User: A tyrosine sits on a helix of this target, an MGMT family protein from Hyphomicrobiales, beside a run of hydrophobic residues and glycines. How does the minibinder meet that surface?

Target: MASEQTERMVRLLAYVARNKATITYGEFAGIVGGMIARGAGQKLTKELAPHCREQGLPPLWALVVNAGTGQSSDPEVTPADLAHCYSFKWKAPQD

Starting binder: QLERLNPYMSLNEQFDYAMELFKETKKKNPKWSFQQVLKEVKKILPREVEENGFSDEEREYYDESFSDN

In silico complex, binder last:
Amino acid sequence: MASEQTERMVRLLAYVARNKATITYGEFAGIVGGMIARGAGQKLTKELAPHCREQGLPPLWALVVNAGTGQSSDPEVTPADLAHCYSFKWKAPQD
Amino acid sequence: QLERLNPYMSLNEQFDYAMELFKETKKKNPKWSFQQVLKEVKKILPREVEENGFSDEEREYYDESFSDN
């Protein structure tokens, strides 16, 4: 069952994806709320990723990047994951 | 009026407000990149949320392995 925080994560990252952008862990944590920047990776892995798989959403966690490197800290994230997020049809699939 | 968030707002309310500000800021500045719009939205967030999203009390528990030692 998705929490309110998980839904905020999806809404924010869907908007980031629509804009073909990325967001840092600190920015992500601060806007979503209820987490610290260091804890954001756990939230992405343990909450967002299962939710995305269940809902047929692209790998939104790939859009969250380290401010210093500009890359996800998740070693399993690939450029294909970013491309998937950016090409996804974000209009309500069926209303 | 919305340069600061009300302390009585829930996290969902604060988030909804931030998302609307994203949309409004982009609408007013259609040529801005996402990062330029984000910079403006960050100005209205509470300092604690903008920095880390947790209270100073949690910050004290946080220092288990990253002290300057």
């Amino acid at each position: 069952m998705a929490s309110e925080q998980t839904e905020r994560m999806v809404r924010l990252l869907a908007y980031v994806a629509r804009n073909k952008a990325t967001i840092t862990y600190g920015e992500f944590a601060g806007i979503v709320g209820g987490m610290i920047a260091r804890g954001a990776g756990q939230k992405l892995t343990k909450e967002l990723a299962p939710h995305c798989r269940e809902q047929g959403l692209p790998p939104l966690w790939a859009l969250v990047v380290n401010a210093g490197t500009g890359q996800s800290s998740d070693p399993e994230v690939t450029p294909a994951d970013l491309a998937h997020c950016y090409s996804f049809k974000w209009k309500a699939p069926q209303d | 009026q919305l340069e600061r968030l009300n302390p009585y707002m829930s996290l969902n309310e604060q988030f909804d407000y931030a998302m609307e500000l994203f949309k409004e800021t982009k609408k007013k500045n259609p040529k801005w990149s996402f990062q330029q719009v984000l910079k403006e939205v960050k100005k209205i967030l509470p300092r604690e949320v903008e920095e880390n999203g947790f209270s100073d009390e949690e910050r004290e528990y946080y220092d288990e392995s990253f002290s300057d030692n």

Expert: Binder Met19, Phe22 and Phe34 surround that tyrosine, target Tyr15, while binder Phe15 lies against target Arg8, Arg11, Leu12, Ile31 and Val32. All structures and outcomes here are computer predictions, with no binding measured. Each trial is compared with the best design so far, the template.

User: What does Leu38→Trp/Gly53→Leu do?

Expert: It gives a far poorer predicted binder. Leu38, on binder helix 2, rests against target Ile23 and Glu27; tryptophan meets Ile31 instead, and the binder shifts. Crowding is plausible, but the loop mutation at 53 could contribute despite making no steady contact.

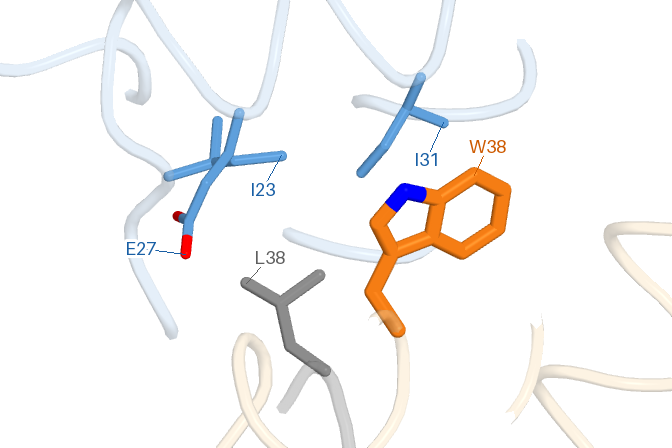
Leu38→Trp near target Ile23, Glu27 and Ile31, with the old side chain gray, the new orange and target residues blue. In every panel, a dashed line is a polar contact in that particular model; only those that persist from model to model count as bonds in the text.

User: And Asn52→Ser, in the binder's loop?

Expert: Predicted binding is about unchanged. Asparagine only grazes target Ile36 and Ala37, so serine has little to lose.

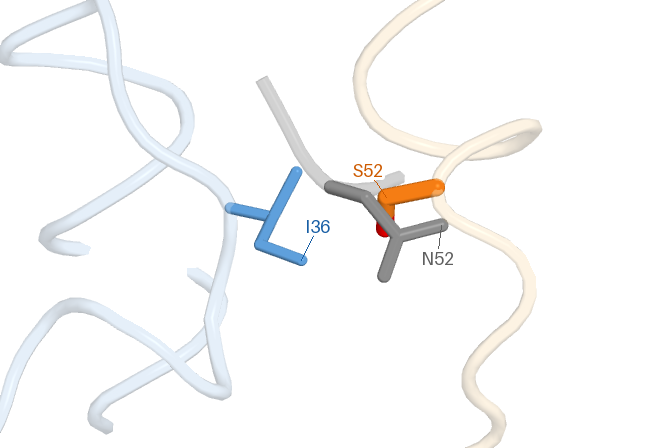
Asn52→Ser beside target Ile36.

User: What about Phe22→Tyr, on helix 1?

Expert: This is a poorer predicted binder. Phenylalanine touches target Leu12, Tyr15 and Ile31, while tyrosine keeps only Tyr15 in a shifted pose. The added hydroxyl may fit badly in these greasy surroundings.

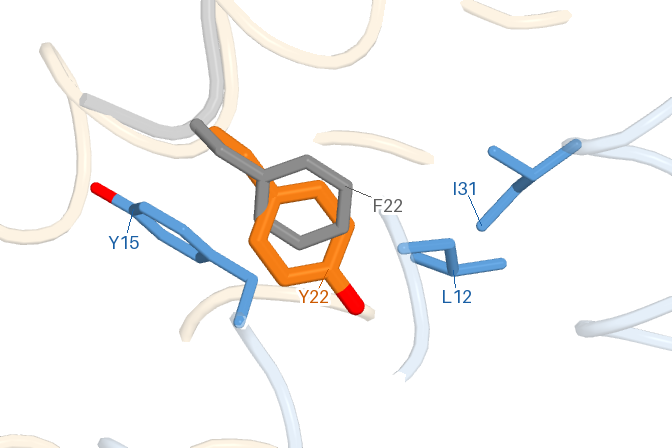
Phe22→Tyr with target Leu12, Tyr15 and Ile31.

User: How does Phe34→Leu/Asn52→Leu fare?

Expert: The pair makes a poorer predicted binder. On helix 2, Leu34 retains target Tyr15, Val16 and Ala21 but misses Asn19, which the ring reaches. Leu52 has no stable contact. Lost ring coverage is a likely cause, though neither mutation is tested alone.

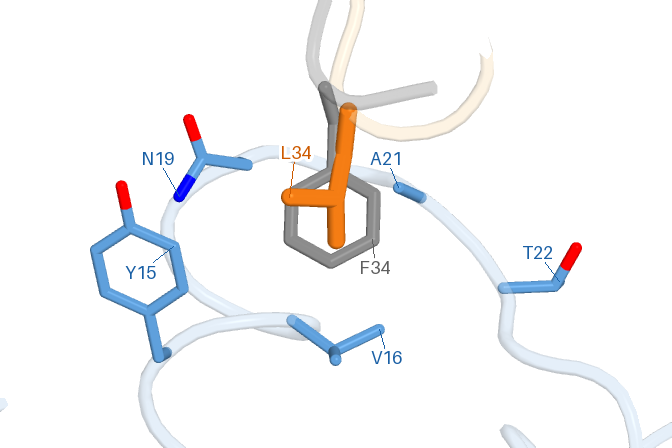
Phe34→Leu among target Tyr15, Val16, Asn19, Ala21 and Thr22.

User: And Phe54→Met?

Expert: The result is a comparable predicted binder. The pose moves, but neither loop side chain holds onto the target.

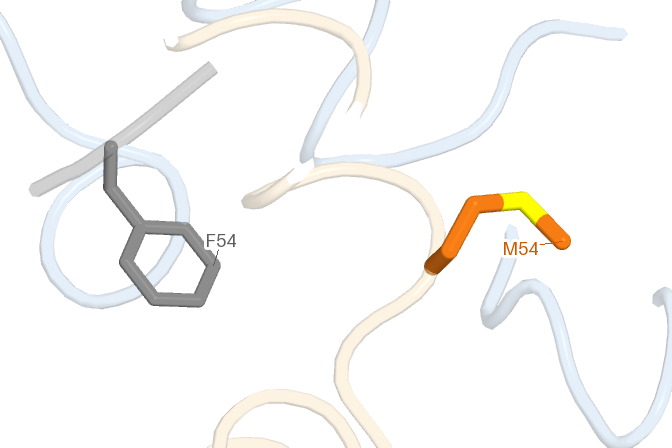
Phe54→Met, with the old binder overlaid on the new pose and no target residue close enough to draw.

User: What happens with Leu11→Asn/Glu64→Thr?

Expert: Predicted binding stays level. Asn11, on helix 1, lies against target Gly33 as leucine does, so that contact apparently needs no hydrophobic side chain. Thr64, on helix 3, gives up only a glancing touch on target Arg38.

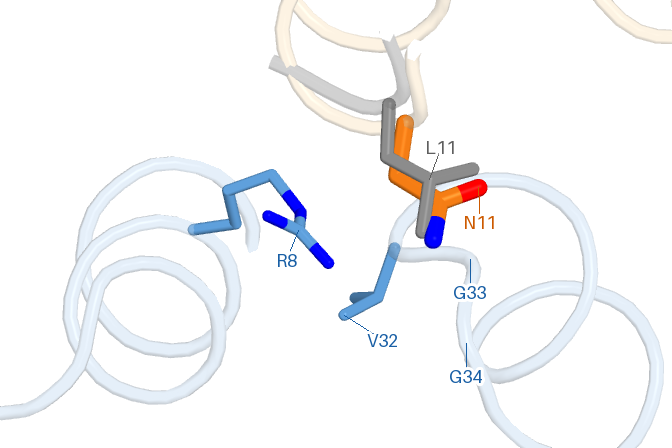
Leu11→Asn near target Arg8, Val32, Gly33 and Gly34.

User: What about Thr25→Ile/Glu50→Lys?

Expert: Together they make a better predicted binder, which becomes the template. Neither position, on helices 1 and 2 respectively, steadily touches the target before or after. The contacts do not explain the gain, and neither mutation can be singled out.

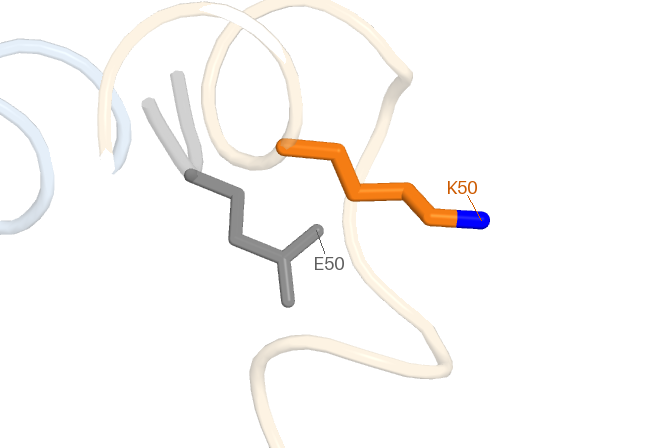
Glu50→Lys, with the old binder overlaid on the new pose and no target residue within drawing range.

User: And Lys42→Tyr, on helix 2?

Expert: A poorer predicted binder results. Lysine forms a salt bridge with target Glu27; tyrosine still leans on it but carries no charge, and the binder moves. Either the lost charge or the added bulk could be responsible.

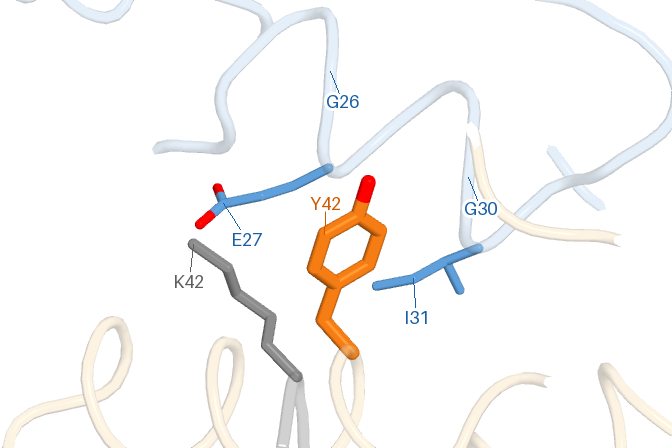
Lys42→Tyr beside target Gly26, Glu27, Gly30 and Ile31.

User: How does Asp68→Gln compare?

Expert: It is a similar predicted binder. Aspartate, in the binder's tail, only brushes target Lys46, and losing that with glutamine seems to cost little.

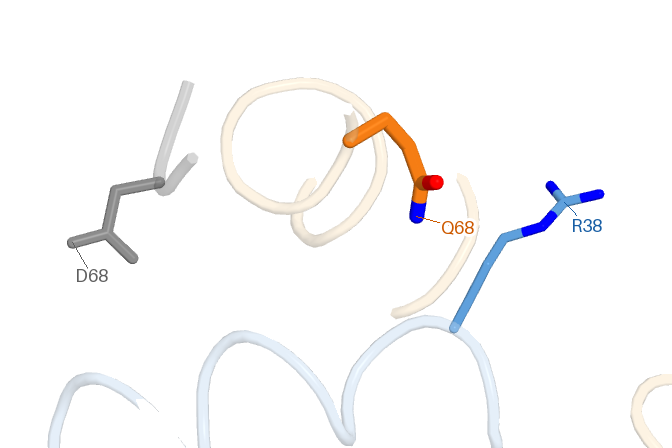
Asp68→Gln near target Arg38, with the old binder overlaid on the new pose.

User: And Val49→Ser/Ser65→Asp?

Expert: Predicted binding holds steady. Position 49, on helix 2, loses a faint contact with target Gly30. On helix 3, Ser65 skims target Gly41 and Gln42, and aspartate only Gln42. Both positions look peripheral.

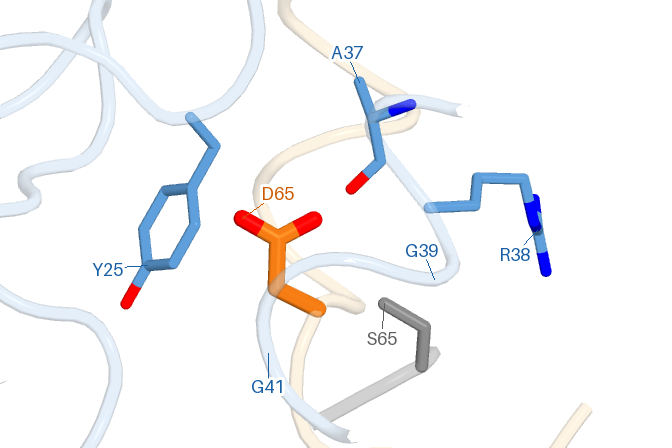
Ser65→Asp with target Tyr25, Ala37, Arg38, Gly39 and Gly41.

User: What does Val49→Ala do?

Expert: It yields an equivalent predicted binder. Alanine also lets go of target Gly30, suggesting that valine's touch matters little.

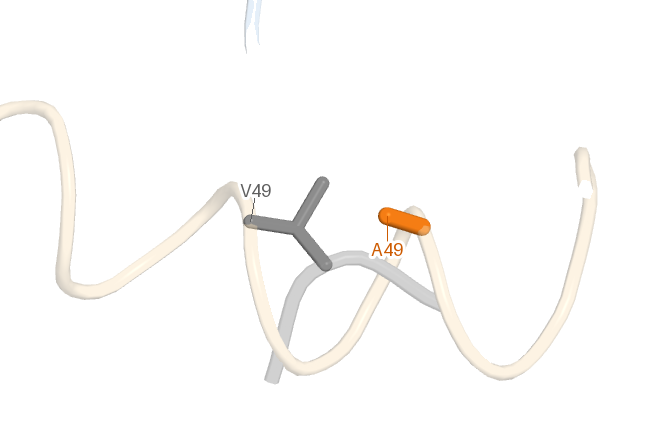
Val49→Ala, with the old binder overlaid on the new pose and no target residue near enough to show.

User: What about Glu58→Lys, on helix 3?

Expert: The predicted binder is no better or poorer. Reversing the charge merely trades light contacts with target Tyr25 and Ala67 for one with Arg38.

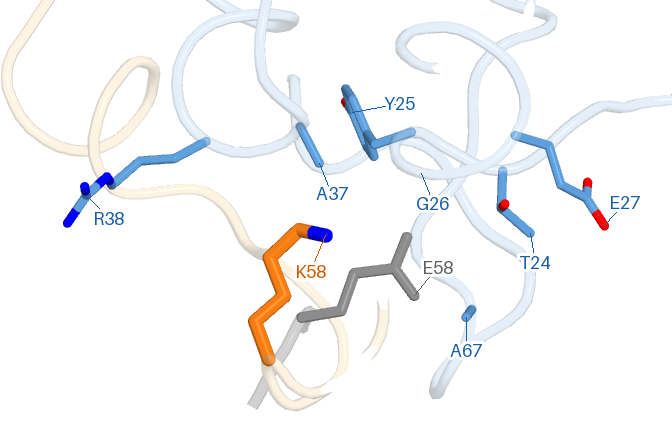
Glu58→Lys near target Tyr25, Arg38 and Ala67.

User: And Gln14→Arg, on helix 1?

Expert: This better predicted binder becomes the template. Glutamine has no lasting contact, whereas arginine hydrogen-bonds to the backbone of target Gly30 and Ile31. Its long, positive side chain plausibly suits the carbonyls exposed at that helix's end. The pose also shifts, bringing binder Glu48 against target Gly33 and Gly34.

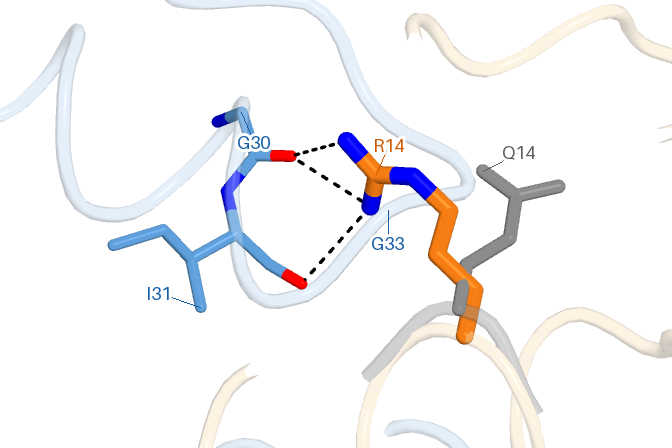
Gln14→Arg with target Gly30, Ile31 and Gly33.

User: How does Lys42→Gly fare?

Expert: Predicted binding is much the same, although all contact with target Glu27 from this position disappears. The salt bridge therefore looks dispensable, and tyrosine's earlier penalty more likely reflects bulk, though the template has changed since.

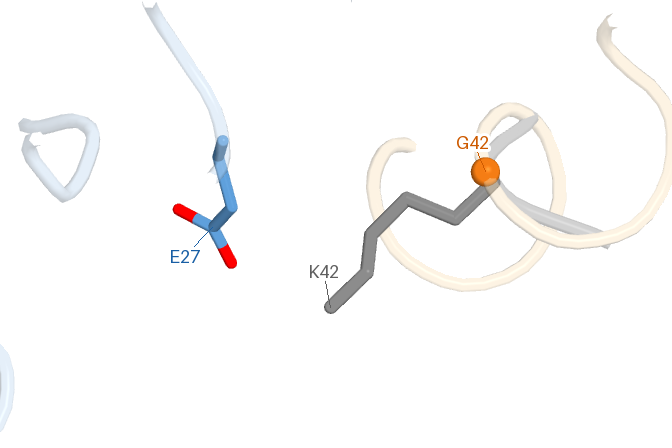
Lys42→Gly beside target Glu27.

User: What about Phe15→Trp, on helix 1?

Expert: It is a far poorer predicted binder. Phenylalanine nestles between target Leu12, Ile31, Val32 and the side chains of Arg8 and Arg11. With tryptophan, the binder cannot be placed reliably, so the larger ring presumably overfills this space.

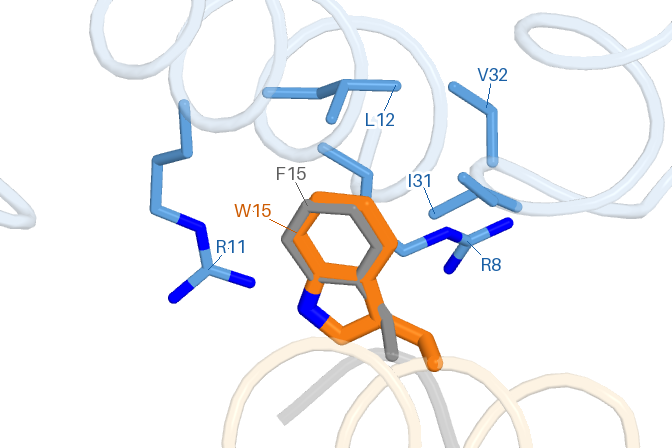
Phe15→Trp among target Arg8, Arg11, Leu12, Ile31 and Val32.

User: And Pro46→Leu, on helix 2?

Expert: That produces a far better predicted binder and the new template. Neither residue makes steady target contact, but on binder helix 3, Tyr61 gains target Gly30 and Phe66 gains Glu27 and Ile31. Binder Arg14 loses its backbone hydrogen bonds. Proline disrupts helices, so replacing it may reshape helix 2 and let helix 3 settle against the target.

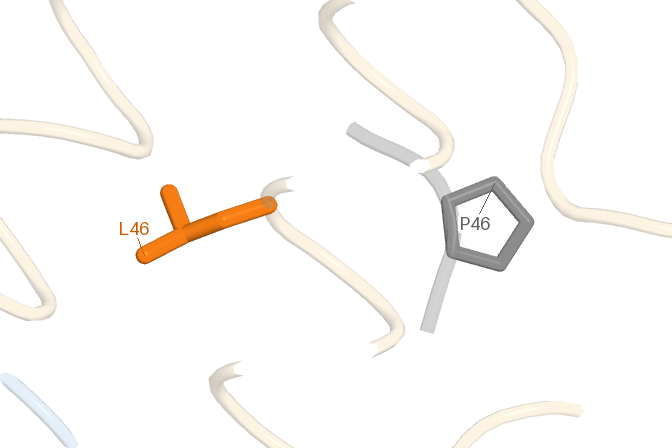
Pro46→Leu, with the old binder overlaid on the new pose and no target residue close enough to appear.

User: What happens with Leu38→Tyr?

Expert: The design is a poorer predicted binder. Tyrosine keeps target Glu27 but exchanges Ile23 for Ile31, while binder Phe15 loses Val32 and Phe22 loses Ile31. As with tryptophan here, a large ring seems to disturb the neighboring packing.

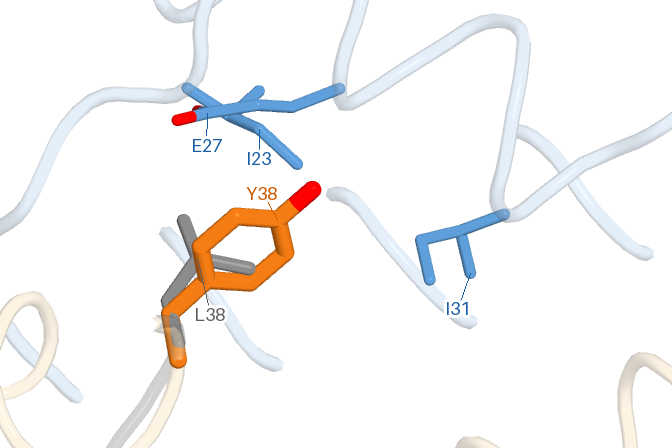
Leu38→Tyr with target Ile23, Glu27 and Ile31.

User: And Phe22→Leu?

Expert: It is about as good a predicted binder, so the template stays. Leucine keeps target Tyr15 and drops Ile31, while binder Lys23 picks up Tyr15 and Lys26 hydrogen-bonds to Asn19, perhaps compensating. Tyrosine at 22 also drops Ile31, so its penalty may owe more to polarity or size.

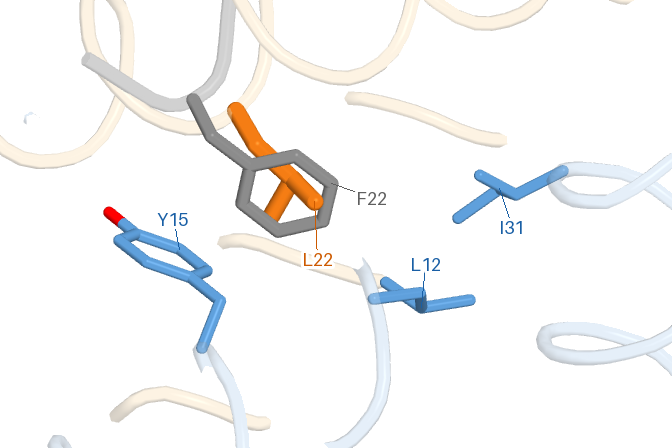
Phe22→Leu with target Leu12, Tyr15 and Ile31.

User: Which design is best overall?

Expert: The one carrying Gln14→Arg/Thr25→Ile/Pro46→Leu/Glu50→Lys. It is a far better predicted binder than the start, with a confidently modelled interface.

Final binder: QLERLNPYMSLNERFDYAMELFKEIKKKNPKWSFQQVLKEVKKILLREVKENGFSDEEREYYDESFSDN

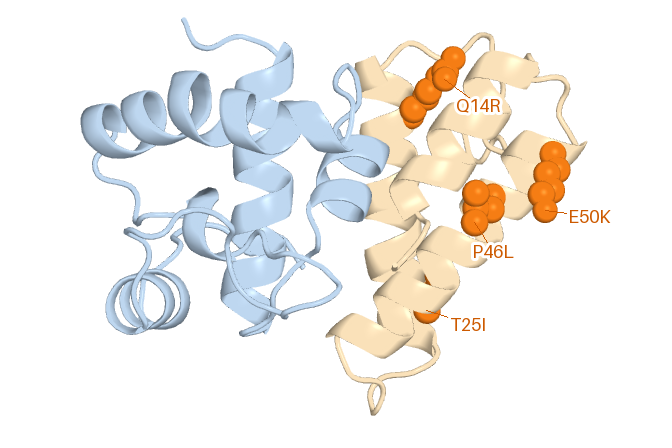
The whole final complex, with the target pale blue, the binder pale orange and side chains that differ from the start as orange spheres.

User: So what does this target want from a binder?

Expert: The predictions favor closely fitted hydrophobic side chains over target Leu12, Tyr15, Ile23 and Ile31. In the binder, that means phenylalanine at 15, leucine at 38, phenylalanine or leucine at 22, and probably phenylalanine at 34. Binder Met19 completes the patch, while Tyr61 and Phe66 cover the region around target Gly30.

At the rim, binder Asn12 hydrogen-bonds to target Glu4 and Arg8, Asp16 pairs with Arg11, and Gln35 binds the Thr22 backbone, though no trial tests these. The salt bridge from binder Lys42 appears optional.

The predictions also favor leucine over proline at 46, the Ile25 and Lys50 pair, and arginine at 14, although none steadily contacts the target in the final design. They argue against tryptophan at 15, large rings at 38, and tyrosine at 22 or 42.